Designing a minibinder for a Rhizobium smilacinae immunity protein

The site on the target, Immunity protein 40 domain-containing protein from Rhizobium smilacinae, poses a problem of mixed chemistry. Its strands place glycines and aliphatic side chains beside aspartate, asparagine and histidine, while the surrounding loops add aromatic rings. A binder has to cover nonpolar surface and still offer partners to the polar groups it buries. All structures here are models, so every effect on binding is a prediction and not a measurement.

Target sequence: MMRQRLLRDSKMIIAWSAEIDAILSIGRPLFPEHRNWALSRPEALSALAELRKRGIGVLGGDLLVFQSGRFEHTYDNWHCDPVEHERNDVFVNRSINAAIGYVEAYPEGESPPFFVIVPLRTPCA

Starting binder, 66 residues: SEREEAIRLLREYLEENGLAAYFSDEEVEKIVDKQIENFRKSPERSYHFAGGIPLDPLRKLLRRLR

Predicted structure:
């Protein structure tokens, strides 16, 4: 049995945890394996509120627009890294506040923005 | 060149993770160009994503080329 084939198959099947998937799947899937989802502004704000309630922080996210039948990268993004020795509840609040701020402030362009959230899978210490 | 190496690394990373079909050659080049620019602006904080996919291997490459 080839190790690289098994590793590749495992990565393509699993996006996040079941808890995170339940929160983010209100959006539109980006890959056939449901690696992540594109969220409208209201969906992103709703997902961020739920992530906060569940104690799940956010490392950042990407901005997409829907054009010509597909999502296209704007190459805009934000990020929020845990600080060394930061408690998880502190990081959750800080990172969710940063994400909400970015999502609320992002300008409405020619096409509506879509947000792809990258949660922190493993709580910080 | 730094750019050519980064493009090659990103393509390999995508292929190894079964994601190559979701990124055109043009998109790969644009992602790399953006990452190089972001890294120059904030080397210690450049942890970026493409479609919600962490680009940590590319960040590590750029740090070695400093």
């Amino acid at each position: 049995m080839m190790r690289q084939r098994l590793l590749r198959d495992s990565k393509m099947i699993i996006a996040w945890s079941a808890e995170i998937d339940a929160i983010l799947s209100i959006g539109r899937p980006l890959f056939p394996e449901h690696r992540n989802w594109a969220l409208s502004r209201p969906e992103a704000l709703s997902a961020l509120a739920e992530l906060r309630k569940r104690g799940i922080g956010v490392l950042g996210g990407d901005l997409l627009v829907f054009q010509s039948g597909r999502f296209e990268h704007t190459y805009d993004n934000w990020h929020c890294d845990p600080v060394e020795h930061e408690r998880n509840d502190v990081f959750v609040n800080r990172s969710i506040n940063a994400a909400i701020g970015y999502v609320e402030a992002y300008p409405e362009g020619e096409s509506p923005p879509f947000f792809v959230i990258v949660p922190l899978r493993t709580p910080c210490a | 060149s730094e750019r050519e190496e980064a493009i090659r690394l990103l393509r390999e990373y995508l292929e190894e993770n079964g994601l190559a079909a979701y990124f055109s050659d043009e998109e790969v080049e644009k992602i790399v160009d953006k990452q190089i620019e972001n890294f120059r602006k904030s080397p210690e904080r450049s942890y970026h994503f493409a479609g919600g996919i962490p680009l940590d291997p590319l960040r590590k490459l750029l740090r070695r080329l400093r």

In the starting model, binder K30, I31 and K34 in helix 2 lie against target Y75. The loop after that helix brings binder R45, F49, G51 and G52 to the target's strands, and binder Y22 and I53 meet target F31. Each mutant is made from the parent sequence, the best design so far, and compared with it.

Mutant 1. H48→I and I53→F both fall in the binder loop after helix 2, where H48 has no lasting contact and I53 rests on target F31. The pair is predicted to destabilize the complex. The mutant has no reliable binding pose, and neither mutation can be blamed separately.

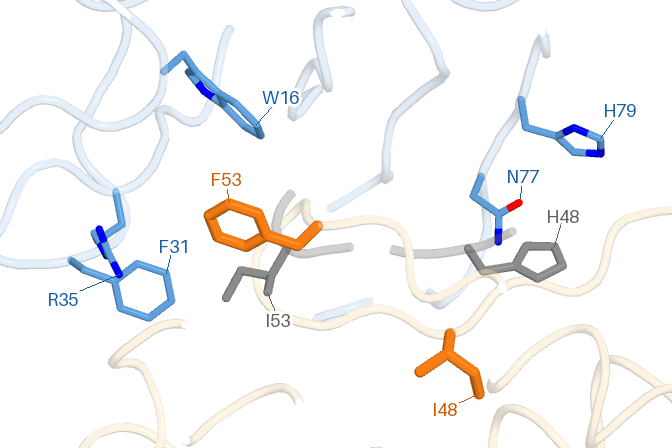
H48→I and I53→F with target W16, F31, R35, N77 and H79; in the close-ups, old side chains are gray, new ones orange and target residues blue. Here and below, any dashes link polar atoms that lie close in one sampled model; the description keeps to bonds found in a majority of the models.

Mutant 2. F49→W enlarges the binder loop ring that lies across target L59, G60, G61 and V118. It comes out behind in the prediction, with an uncertain pose. Glycines leave a strand's backbone open for a ring to lie on, and the space here may suit a phenyl group better than the wider indole.

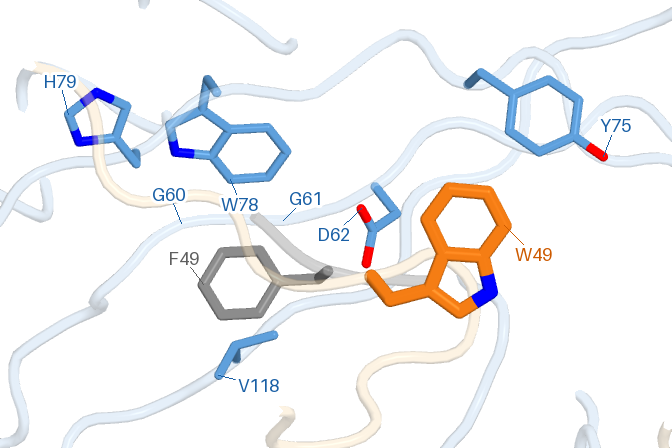
F49→W with target G60, G61, D62, H79 and V118.

Mutant 3. G52→A adds a methyl group to a binder loop residue whose backbone hydrogen-bonds to target D62. The predicted effect is negative, and the model does not settle on a pose. Glycine can adopt backbone angles that strain other residues, and the loop may need them to reach D62.

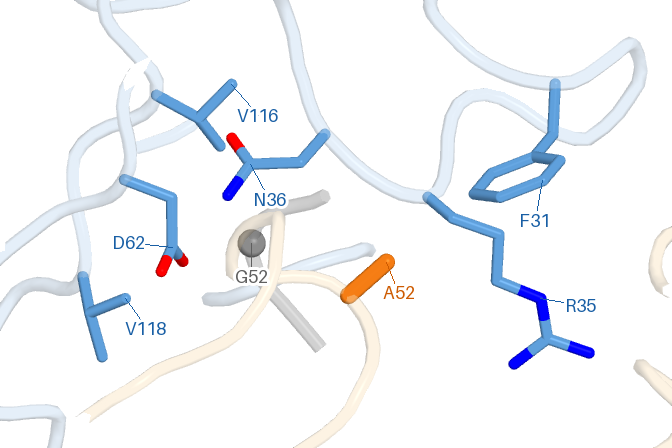
G52→A with target F31, N36, D62 and V116.

Mutant 4. F49→Q puts a flexible amide in place of the binder ring covering target L59 to G61 and V118. This is expected to hurt. No dependable pose emerges, but a polar side chain is plausibly a poor cover for this largely nonpolar patch.

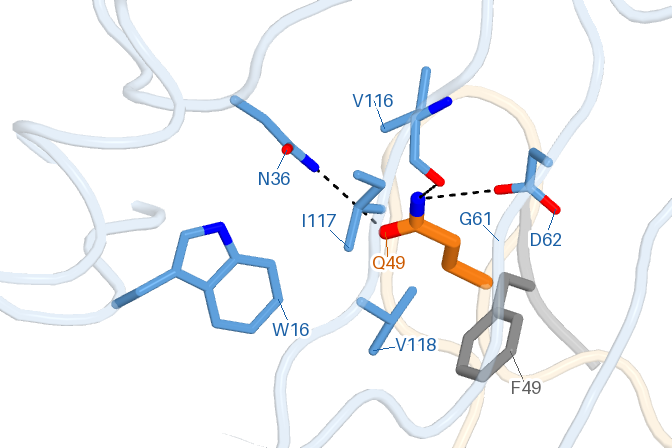
F49→Q with target G61, D62, V116 and V118.

Mutant 5. K34→A shortens a lysine in binder helix 2 that leans on target Y75. The mutant falls behind in the prediction, and its placement on the target is unclear. Lysine's methylene groups can lie along an aromatic ring, and alanine probably lacks the reach.

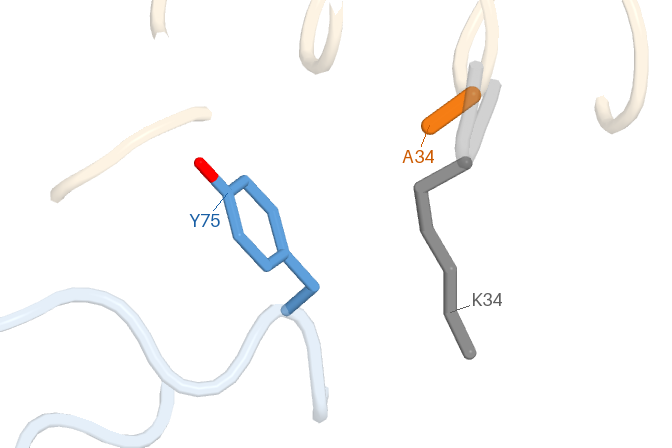
K34→A with target Y75.

Mutant 6. F49→S swaps the binder ring over target L59 to G61 and V118 for a small hydroxyl side chain. The swap is predicted to destabilize the complex and yields no trustworthy pose. Serine would likely leave most of the patch uncovered.

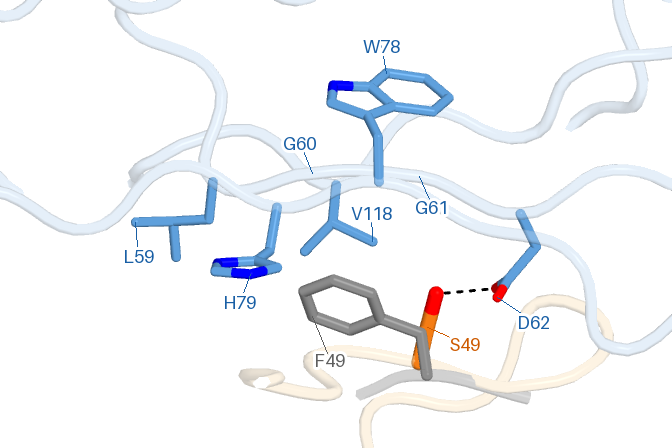
F49→S with target L59, G60, G61 and V118.

Mutant 7. F49→L keeps the binder position hydrophobic but removes the ring that contacts target L59 to G61 and V118. The predicted effect is negative, with the pose again in doubt. Taken with tryptophan, glutamine and serine, this suggests that flatness and size matter along with hydrophobicity.

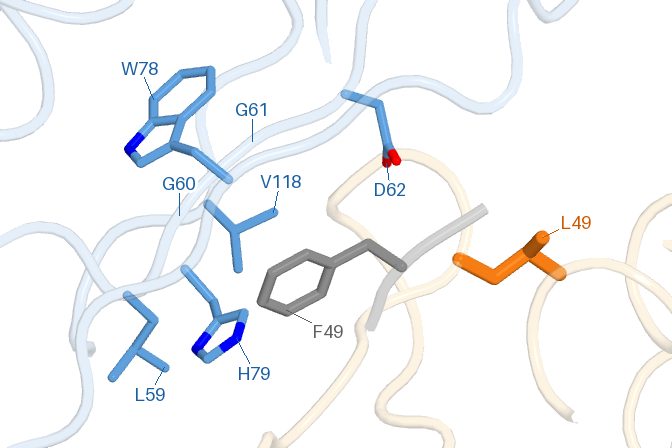
F49→L laid onto the parent's pose, with target L59, G60, G61 and V118.

Mutant 8. G52→H places an imidazole where the binder backbone bonds to target D62. Histidine is expected to hurt, and the binder finds no convincing position. As with alanine, a side chain may crowd or strain this part of the loop.

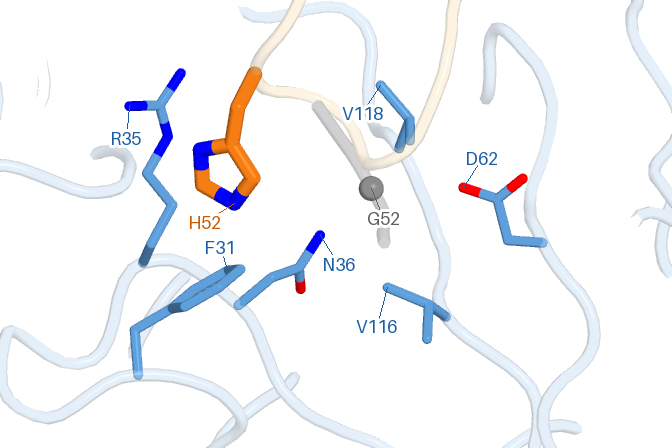
G52→H laid onto the parent's pose, with target F31, N36 and D62.

Mutant 9. I31→P changes a residue in binder helix 2 that sits against target Y75. It comes out far behind in the prediction, without a reliable pose. Proline has no amide hydrogen to bond within a helix, so it probably distorts the segment that also presents binder K30 and K34 to Y75.

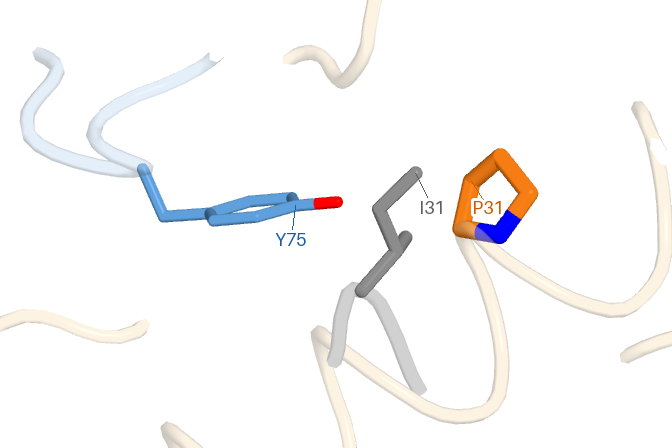
I31→P with target Y75.

Mutant 10. G52→R introduces a long, positive side chain at the binder's backbone contact with target D62. It is predicted to destabilize the complex severely, and the pose is unresolved. Arginine can pair with aspartate in principle, but here that possibility apparently does not make up for losing glycine.

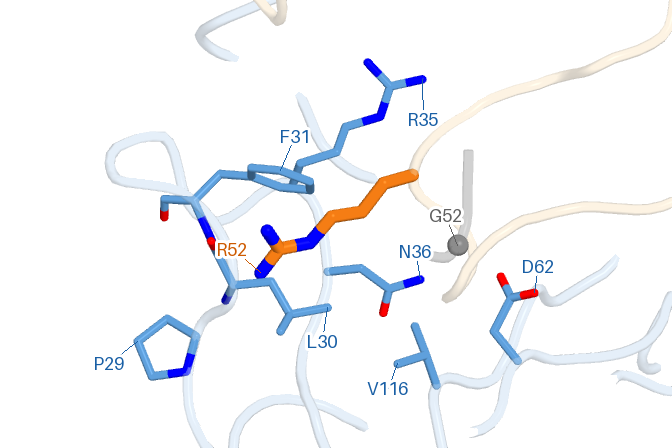
G52→R laid onto the parent's pose, with target L30, F31, N36 and D62.

Mutant 11. I31→T alters the binder helix residue against target Y75, and G51→A alters a loop residue whose backbone bonds to target D62. Together they are predicted to stabilize the complex, and both enter the parent sequence. T31 only grazes Y75, while A51 keeps the bond to D62. Elsewhere, binder F23 meets target H73, binder Y47 meets target P82, and the backbone of binder S46 hydrogen-bonds to target D81. A better-seated loop could explain the gain, though the credit cannot be assigned to either mutation.

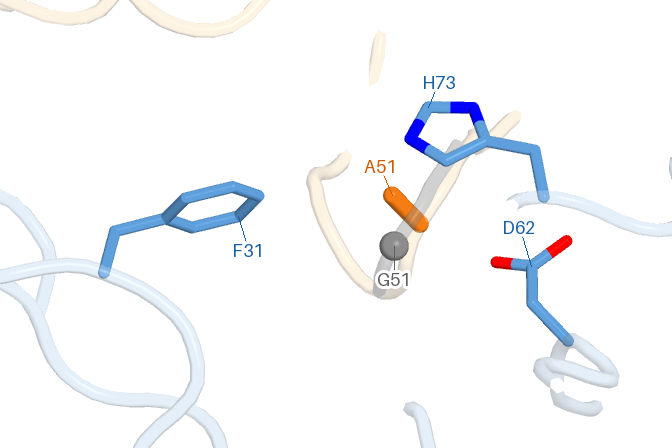
G51→A with target F31, D62 and H73.

Mutant 12. N38→D turns an amide into a carboxylate in binder helix 2, at a residue that only brushes target N77. The predicted effect is strongly positive, and D38 joins the parent sequence. It now hydrogen-bonds to N77. Aspartate is about the size of asparagine but a stronger acceptor, which likely lets it secure this polar part of the site without added bulk.

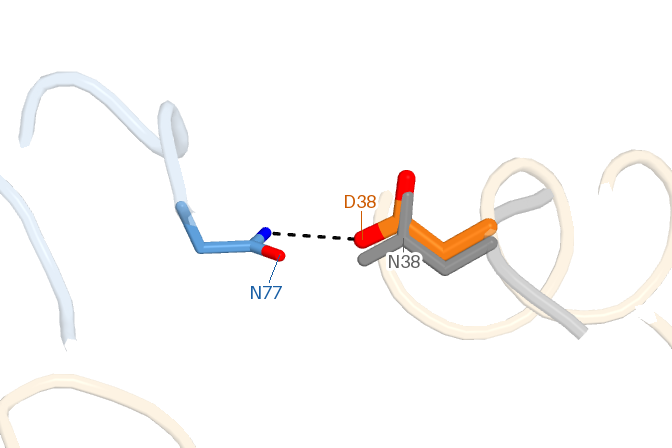
N38→D with target N77.

Mutant 13. G52→F puts a phenyl ring on the binder glycine, whose backbone in the current parent bonds to target N36 and D62. This is expected to hurt badly. F52 lies against target L30, F31 and N36, but its backbone bonds are gone and the binder shifts. Binder F49 leaves target L59 and G60, and binder R45 trades its hydrogen bond to target N77 for one to H79. Binder Y22 gains a backbone bond to target R70, and binder S46 reaches target L59. The ring seems to find room only by displacing the loop, consistent with the other results at this glycine.

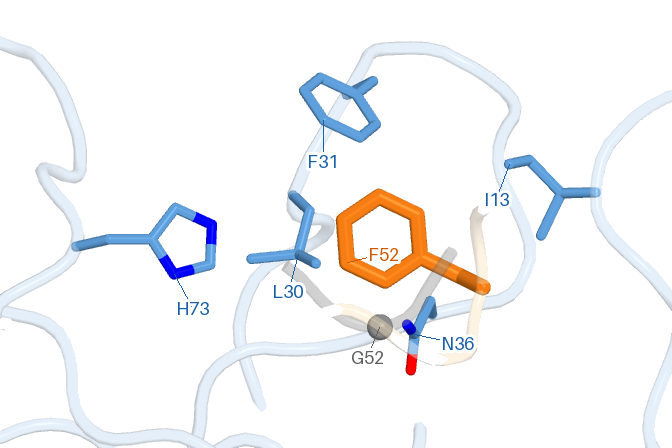
G52→F with the old binder laid onto the new pose, near target L30, F31 and N36.

Mutant 14. K34→R keeps the charge of a binder helix residue that now both rests on target Y75 and hydrogen-bonds to its backbone. Arginine comes out behind in the prediction. It makes the same contacts as lysine, so these do not explain the difference.

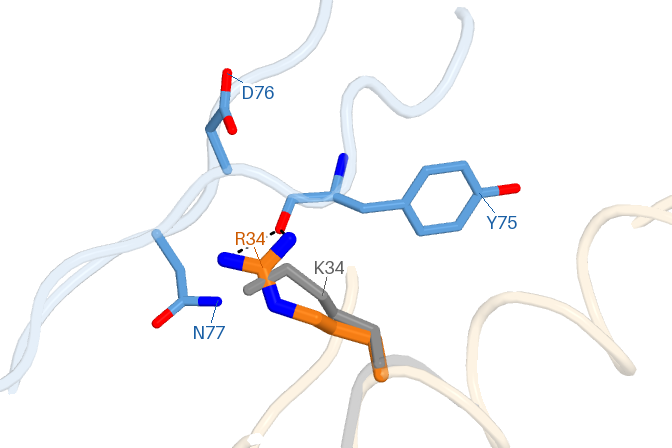
K34→R with target Y75, D76 and N77.

Mutant 15. K34→W replaces the same binder lysine, which engages the ring and backbone of target Y75, with an indole. The predicted effect is strongly negative. W34 touches target Y75 and N77 but makes no bond to the Y75 backbone. Binder D38 also loses its bond to N77, and binder F49 lifts off target G60 and G61. The bulky ring probably crowds N77 and unseats neighboring contacts.

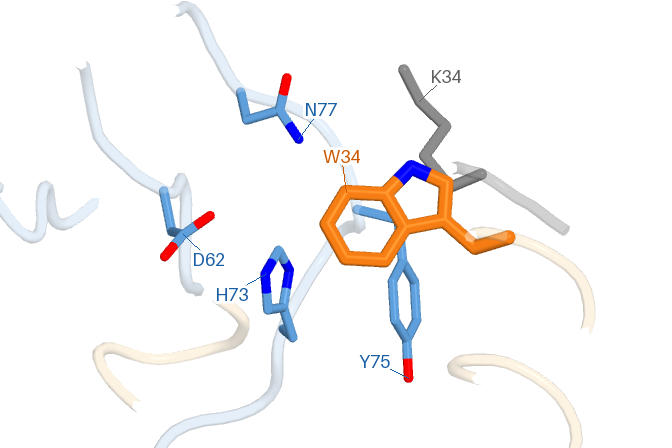
K34→W with target H73, Y75 and N77.

Mutant 16. D38→P removes the carboxylate in binder helix 2 that bonds to target N77. A large destabilization of the complex is predicted. P38 holds no persistent contact, the binder moves, and binder R45 loses its own bond to N77. The missing acceptor and a distorted helix could each contribute.

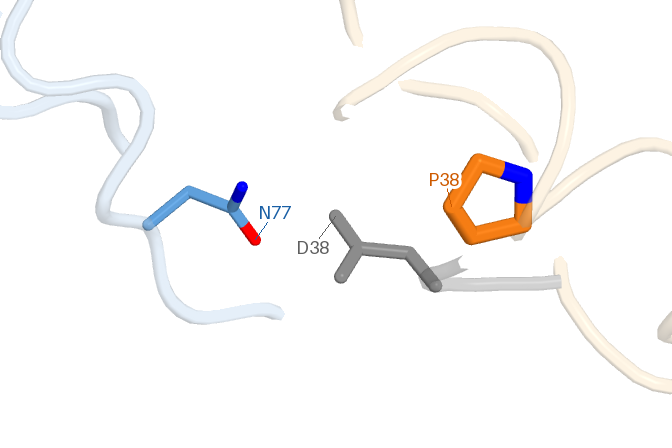
D38→P with target N77.

Mutant 17. Y22→D changes a binder loop residue lying on target F31 and P32, and P54→S changes another that skims target I14. The pair comes out far behind in the prediction. D22 keeps F31 but loses P32, S54 touches target I13, and binder Y13 reaches target S10. Binder F49 comes away from target G60, G61 and D62. A charge on nonpolar surface or a looser loop might be responsible, but the mutations are not tested separately.

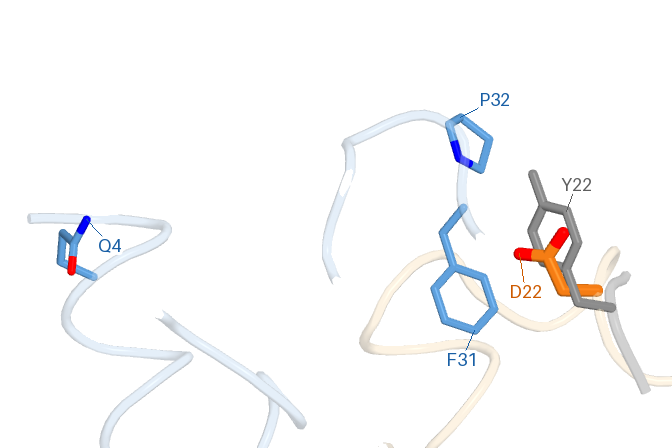
Y22→D with target Q4, F31 and P32.

Mutant 18. H48→P alters the binder loop residue just before F49, which has no stable contact with the target. It is expected to help, and P48 is kept. The proline makes no lasting contact either, but binder Y47 gains target D81, binder F49 gains target H79 while giving up L59, and binder I53 gains target I14. Proline restricts the backbone, so it may hold the loop in a shape that presents its neighbors well.

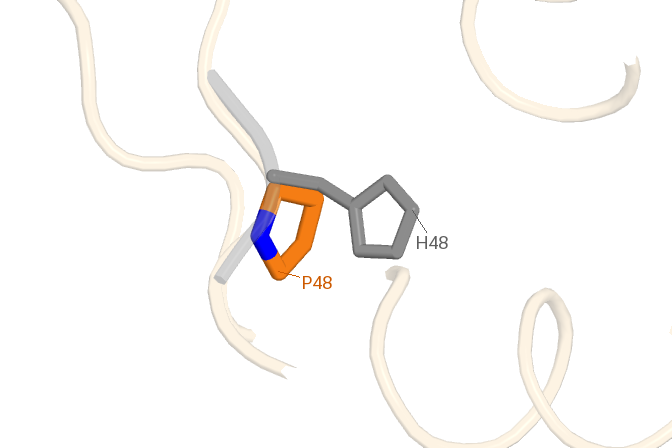
H48→P, with no target residue close enough to be drawn.

The best design overall is mutant 18, which carries I31→T, N38→D, H48→P and G51→A. It comes out far ahead of the start in the prediction, and its interface is modeled with confidence.

Final binder: SEREEAIRLLREYLEENGLAAYFSDEEVEKTVDKQIEDFRKSPERSYPFAAGIPLDPLRKLLRRLR

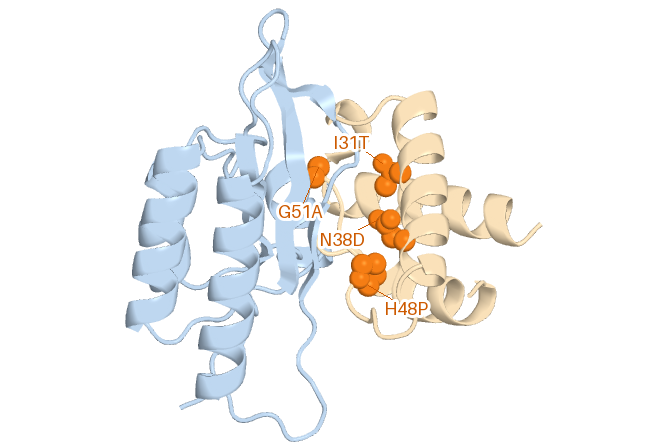
The whole final complex, with the target pale blue, the binder pale orange and side chains that differ from the start as orange spheres.

The predictions favor a binder whose loop fits closely along the target's strands. Binder position 49 does best as phenylalanine, lying over target G60, G61, D62, H79 and V118, with larger, smaller and polar replacements all disfavored. Position 52 does best as glycine, its backbone bonding to target N36 and D62, whereas position 51 accepts alanine. Proline suits position 48, apparently by shaping the loop, and binder S46 and Y47 extend the contact to target D81 and P82.

In helix 2, the models prefer lysine at binder position 34, against target Y75, and a small charged acceptor, aspartate, at position 38, facing target N77. Binder R45 also bonds to N77. The target's nonpolar loop surface at I14, W16, F31 and P32 is covered by binder L19, Y22, F23, I53 and P54, although none of these is tested alone. The predictions argue against any side chain at 52, extra bulk at 34, proline at helix positions 31 and 38, and new packing that comes at the expense of the F49 contacts or the hydrogen bonds to target D62 and N77.